A nanobody against ribosomal protein uS8

The starting design was a nanobody that lay against small ribosomal subunit protein uS8, using a framework face as well as its CDR loops. All the structures and binding outcomes here were computed, and none was measured.

Target: MHDPIADMLISIKNAGNAGKSTAVVPFSKMKETIATVLFQNGFIASYAKKGKKVVKTLELGIAFDGKQPRVANVARVSKPSKRVYIKAAEIKLVKNGYGLLVLSTPKGVMTGAEARKAQVGGEALFKIW

Starting design: QVQLVESGGGMVQPGGSLRLSCAASGFTYSNYSDSWVRRAPGKGPEWVSYINQDGSEKIYADSVKGRFTISRDNAKNTLYLQMNSLKPEDTALYYCARLVIRGRRGRLYWGQGTQVTVSS

Predicted structure:
């Protein structure tokens, strides 16, 4: 299945579980946008575009508390095979506020909290906690 | 009450140097990592550099690698960014950010920013 967003999320989870300080994924603007949201919300420690002109990667710094990774789990909501759209009023907290829902909206990629405040709905991309 | 306060910004000619400081206060946890992030006029935030909790790992954006050095003095609770060989494209508002992780919960704290302007 060609799901680069799911691959990125799984890479973050797997790197954390393996005690690795970074996860490296193929670069795309969408992944960089997602990484910005994750960084701003404390789920990753850094994100850096790296690599040569033809082969670009995104290096994601994994966030830890000691040996325990910040990211416990991920869940893809919208998939290439089945897209999921939600209205602003339908947006709920993830893990009582400890997790994050990320959406793609007409106003950009944002968190569920941001989308609800802006009163916009969109494609529910994934949850992370 | 936690606080991050940046300082050391200013106006400098291309090729010059500046040292930014970020004074942290009110943080009682030793388990954190720090970053510098900048926002150029008309652009979104750009991550610049990172240092982990014991200082053993430092990471830089390609655009600043070799010119900028991140460091931290844990005794003074102060984060630094030494900026050498400054270029006009380094002009931005520079923020320090501290990620505090405790268990499965994380919080990113921000300072107010310090302006760096590189022009003739």

Numbering runs sequentially along each chain, without an antibody scheme. The binder's S35, V37, W47, L108 and W110 gathered around the target's helical residue F39, while its W47 and Y50 covered the target strand from A45 to A48. CDR3 extended over the target's loops, placing L99 against G42, I101 against A63 through D65, and R105 against Y98.

The first candidate carried S35Y in CDR1, and the calculation strongly disfavored it. Serine had rested against the target's F39, but with tyrosine the binder could not be placed reliably. There was probably too little room for another ring in that cluster.

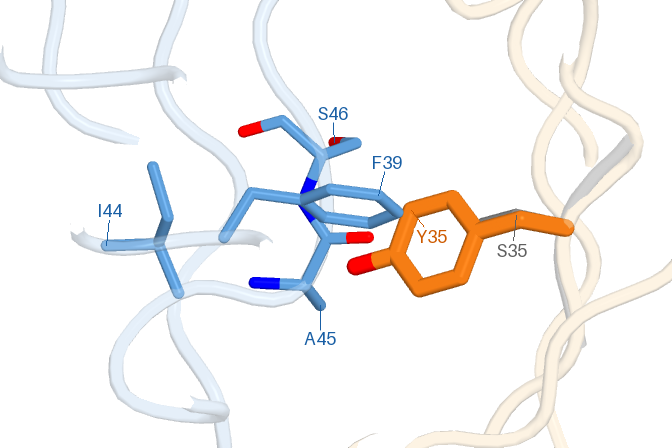
S35Y laid onto the earlier pose, with the old side chain gray, the new one orange, and target residues F39, I44, A45 and S46 blue. These views use one predicted model apiece and draw its polar contacts as dashes; the description keeps to bonds found in a majority of the models.

L99K and L108F, both in CDR3, were together predicted to destabilize the complex greatly. L99 had contacted the target's G42 and A45, and L108 its F39 and Q40. No dependable pose emerged after the change. Burying a charge, crowding F39, or both could have been responsible.

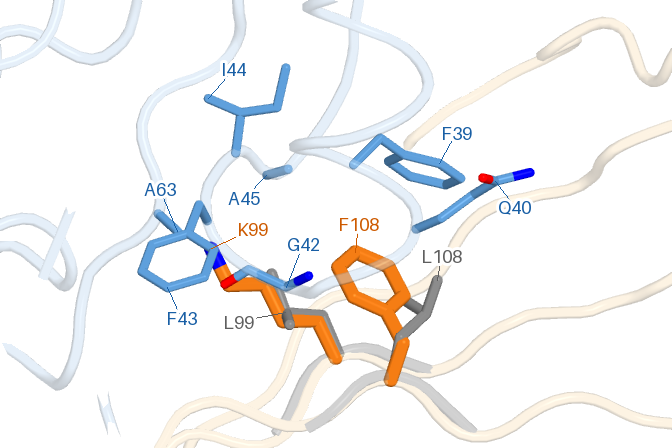
L99K and L108F laid onto the earlier pose, near target residues F39, Q40, G42 and A45.

Next came E57K in CDR2 with L108I, a pair the calculation favored. Lysine kept glutamate's hydrogen bond to the target's S21, and isoleucine kept leucine's contacts with the target's F39 and Q40. Elsewhere, framework D62 gained a backbone-to-backbone hydrogen bond with target K49, while binder N31 stopped packing against target D65. The charge reversal or the altered branching may have helped, but their effects could not be separated. This became the best design so far.

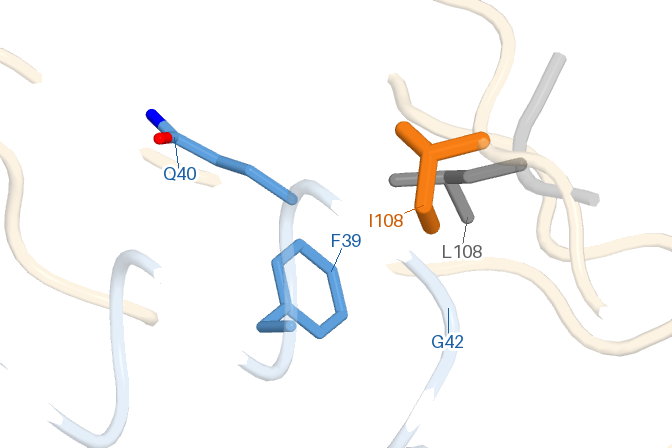
L108I beside target residues F39, Q40 and G42.

On that background, G103R in CDR3 was predicted to stabilize the complex. Glycine by then only grazed the target's D65, whereas arginine made a backbone hydrogen bond to it, as did the neighboring binder residue R104. Because these bonds used the backbone, the benefit may have come from a less flexible loop, or from positive charge near an acidic residue. G103R joined E57K and L108I in the best design so far.

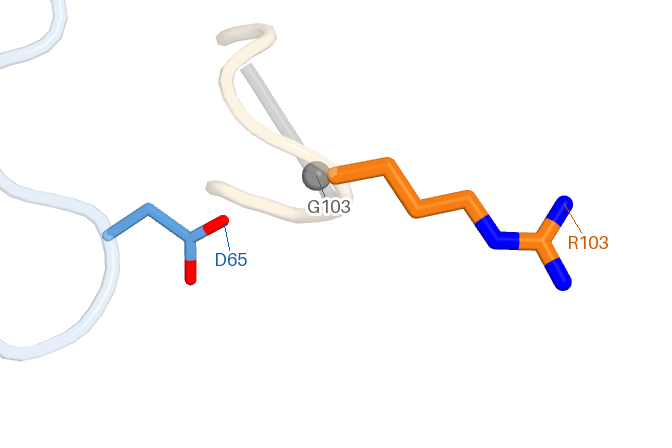
G103R beside target residue D65.

R105I, farther along CDR3, left the prediction essentially unchanged. Isoleucine lay against the target's Y98 as arginine had, suggesting that this contact needed no charge. The substitution was not kept.

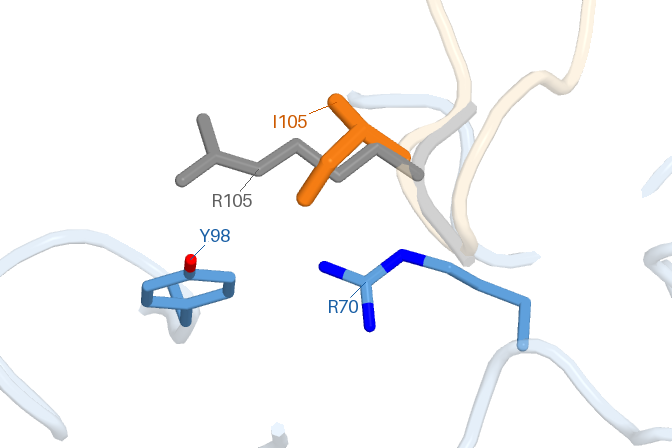
R105I with target residues R70 and Y98.

The calculation disfavored the CDR3 pair R105F and G106S. Serine added packing and hydrogen bonds with the target's G42 and R70, which glycine had hardly reached. However, phenylalanine gave up the contact with target Y98, and binder R104 took it over while losing its contacts with target D65 and Q68. The new bonds apparently did not make up for this rearrangement.

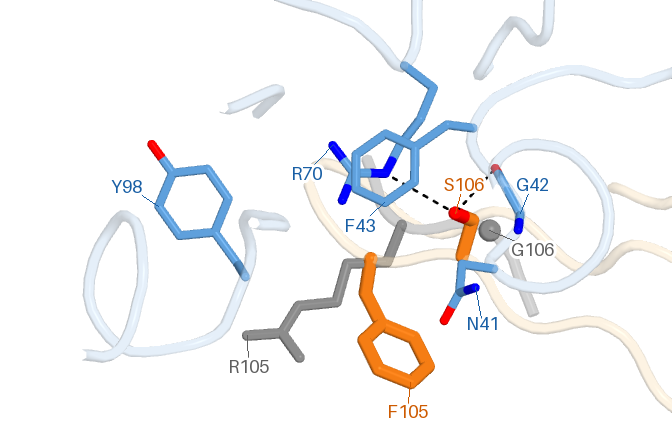
R105F and G106S near target residues G42, R70 and Y98.

Combining R105W with I108R was predicted to be strongly destabilizing. Tryptophan still met the target's Y98, and arginine hydrogen-bonded to the backbone of target F39 and I44, but binder D62 lost its hold on target K49 through G51. Placing a charge in the nonpolar cluster around F39 was a plausible cost, though it was not tested alone.

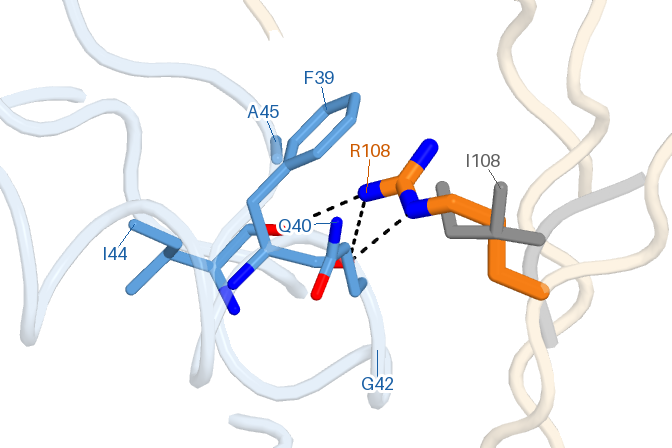
I108R among target residues F39, Q40, G42 and I44.

A candidate with K57E and G106A was heavily disfavored. Alanine gained contact with the target's G42, while the restored glutamate scarcely reached target S21. Glutamate had made that hydrogen bond in the starting design, so it was capable of it. The penalty might have reflected its charge, or the loss of a backbone shape that glycine allowed in CDR3.

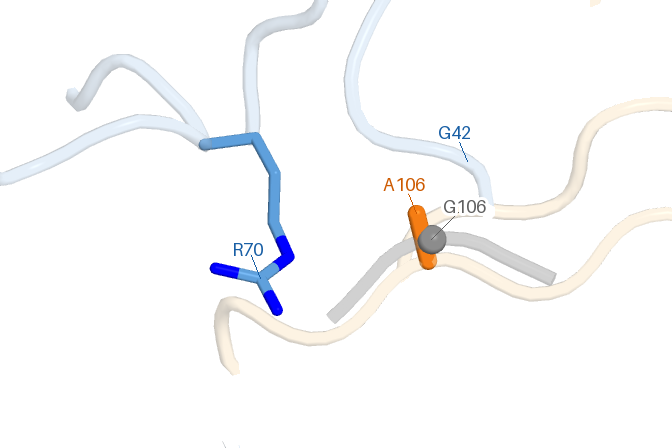
G106A beside target residues G42 and R70.

With S35V and I101M, the predicted destabilization was large. Serine had touched the target's F39, and isoleucine its A63, F64 and D65, but the candidate's placement was too uncertain to assign new contacts. Together with S35Y, this hinted at limited room at position 35, although methionine could also have been responsible.

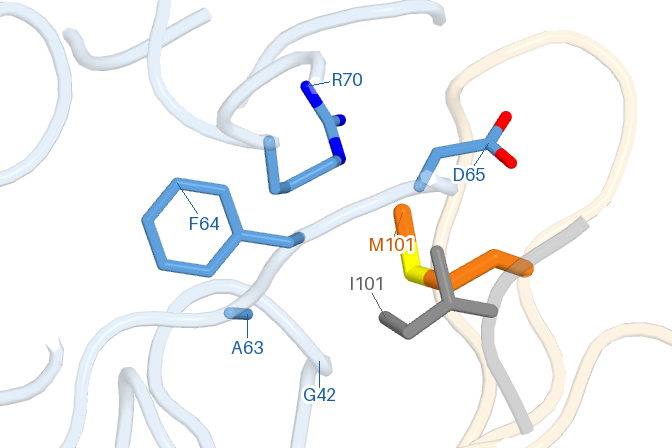
I101M near target residues A63, F64, D65 and R70.

Y50N in CDR2, together with G106Y, was strongly disfavored by the calculation. Asparagine surrendered most of the ring's contact with the target's A45 and S46. The new tyrosine reached target A63, F64, D65 and R70, but the binder shifted, separating its L99 from target G42 and its R104 from target Q68 and R70. The added bulk may have won contacts by displacing others.

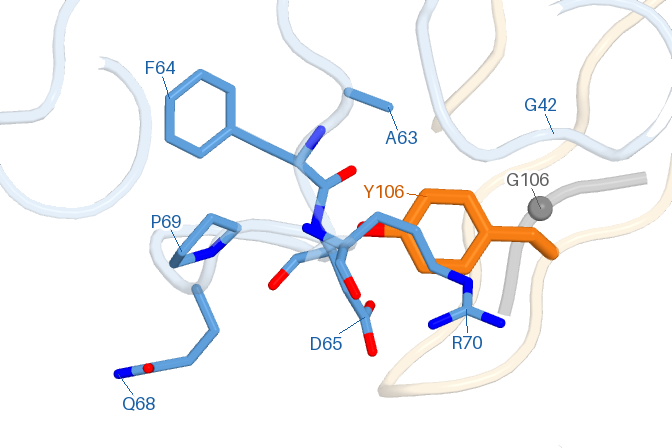
G106Y among target residues A63, F64, D65 and R70.

Y50W alone was predicted to destabilize the complex. Tryptophan covered the target's A45 and S46 just as tyrosine had, but binder K57 lost its hydrogen bond to target S21. The larger ring may have nudged CDR2 out of position.

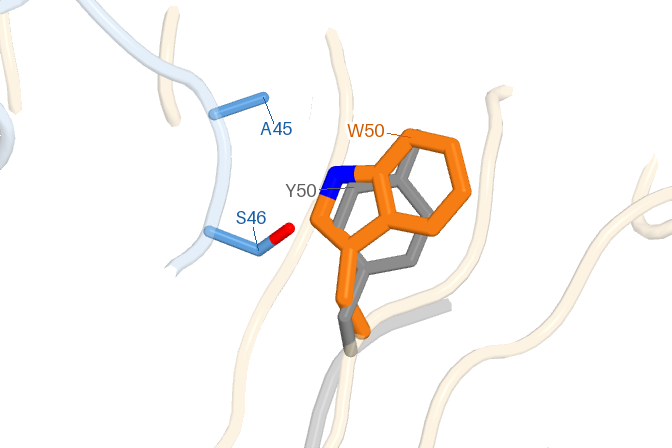
Y50W against target residues A45 and S46.

The pair K57L and R103G was sharply disfavored. Leucine could not supply lysine's side-chain hydrogen bond to target S21, and the binder also lost the contacts of P45 with target T36, D62 with target K49, and A97 with target F39. Glycine retained the backbone bond to target D65, so that bond did not strictly require arginine.

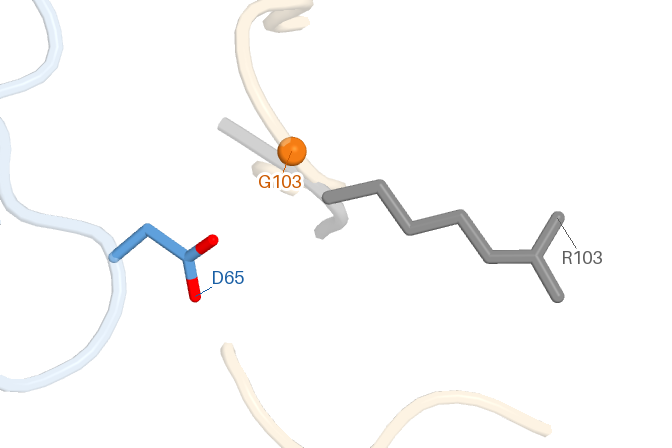
R103G beside target residue D65.

R107L in CDR3 was neither favored nor disfavored. Arginine had only brushed the target's G42, and leucine made no consistent contact, as might be expected at the edge of an interface. Binder R104 gained contacts with target Y98 without an evident benefit, and the substitution was not carried forward.

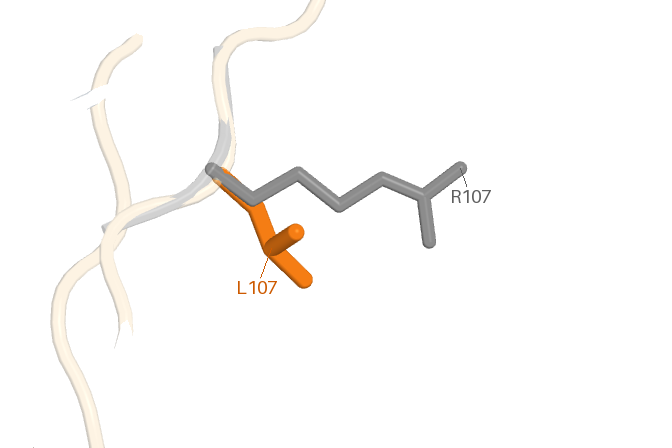
R107L, with no target residue close enough to be drawn.

R105M made no appreciable difference to predicted stability. Methionine took arginine's place against the target's Y98, again suggesting that a nonpolar chain could serve there. The best design so far kept its arginine.

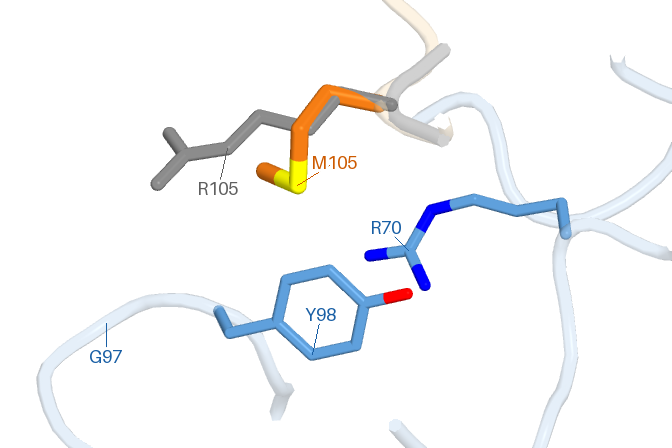
R105M with target residues R70, G97 and Y98.

The calculation strongly disfavored I101F with I108V. Phenylalanine preserved the contacts with the target's A63 through D65 and added its R70, but binder R104 lost its backbone bond to that arginine. Valine, one carbon smaller than isoleucine, hardly reached target F39 and Q40. Either looser packing on the helix or crowding at the loop could have explained the result.

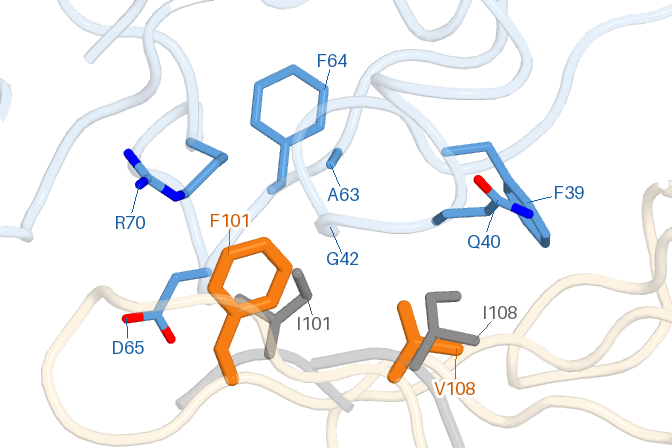
I101F and I108V with target residues F39, Q40, A63, F64, D65 and R70.

L99F with R105V left the complex about as stable in the prediction. Phenylalanine kept the contact with the target's G42 and exchanged its A45 for A63, while valine stayed against target Y98. Position 99 thus seemed able to accept a larger nonpolar group, but neither substitution was kept.

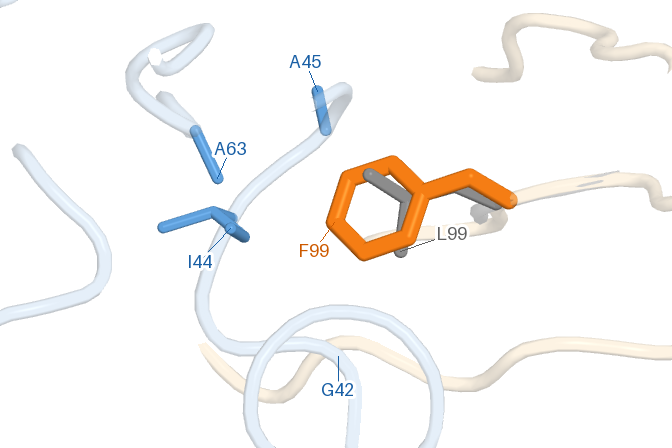
L99F near target residues G42, I44, A45 and A63.

The best design overall carried E57K, G103R and L108I. The calculation favored it strongly over the starting design, with moderate confidence in the predicted interface.

Final design: QVQLVESGGGMVQPGGSLRLSCAASGFTYSNYSDSWVRRAPGKGPEWVSYINQDGSKKIYADSVKGRFTISRDNAKNTLYLQMNSLKPEDTALYYCARLVIRRRRGRIYWGQGTQVTVSS

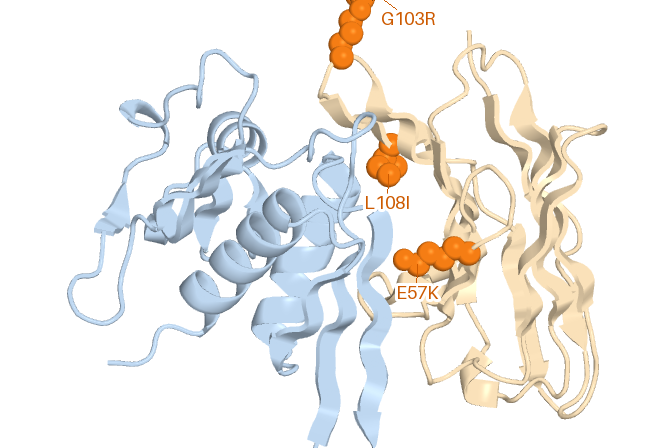
The final complex, with the target pale blue, the binder pale orange, and the side chains from E57K, G103R and L108I as orange spheres.

What the predictions favored against this target was a close, mostly nonpolar fit around its F39, supplied by binder S35, V37, W47, A97, I108 and W110. A small residue seemed to suit position 35, and isoleucine or leucine position 108. On the target's A45 and S46, tyrosine at binder position 50 was preferred to tryptophan. Lysine at 57, near target S21, belonged to the favored combination, although it was never tested alone.

Along the target's loops, the predictions favored nonpolar side chains at binder positions 99 and 101 and arginine at 103, with the CDR3 backbone bonded to target D65 and R70. Binder position 105 tolerated isoleucine, methionine or valine, and 107 tolerated leucine. The changes to avoid, mostly inferred from paired substitutions, were extra bulk at 35, charge at 99 or 108, and replacement of the binder's I101 or G106. New contacts were no guarantee of better predicted binding, especially when they came at the expense of existing ones.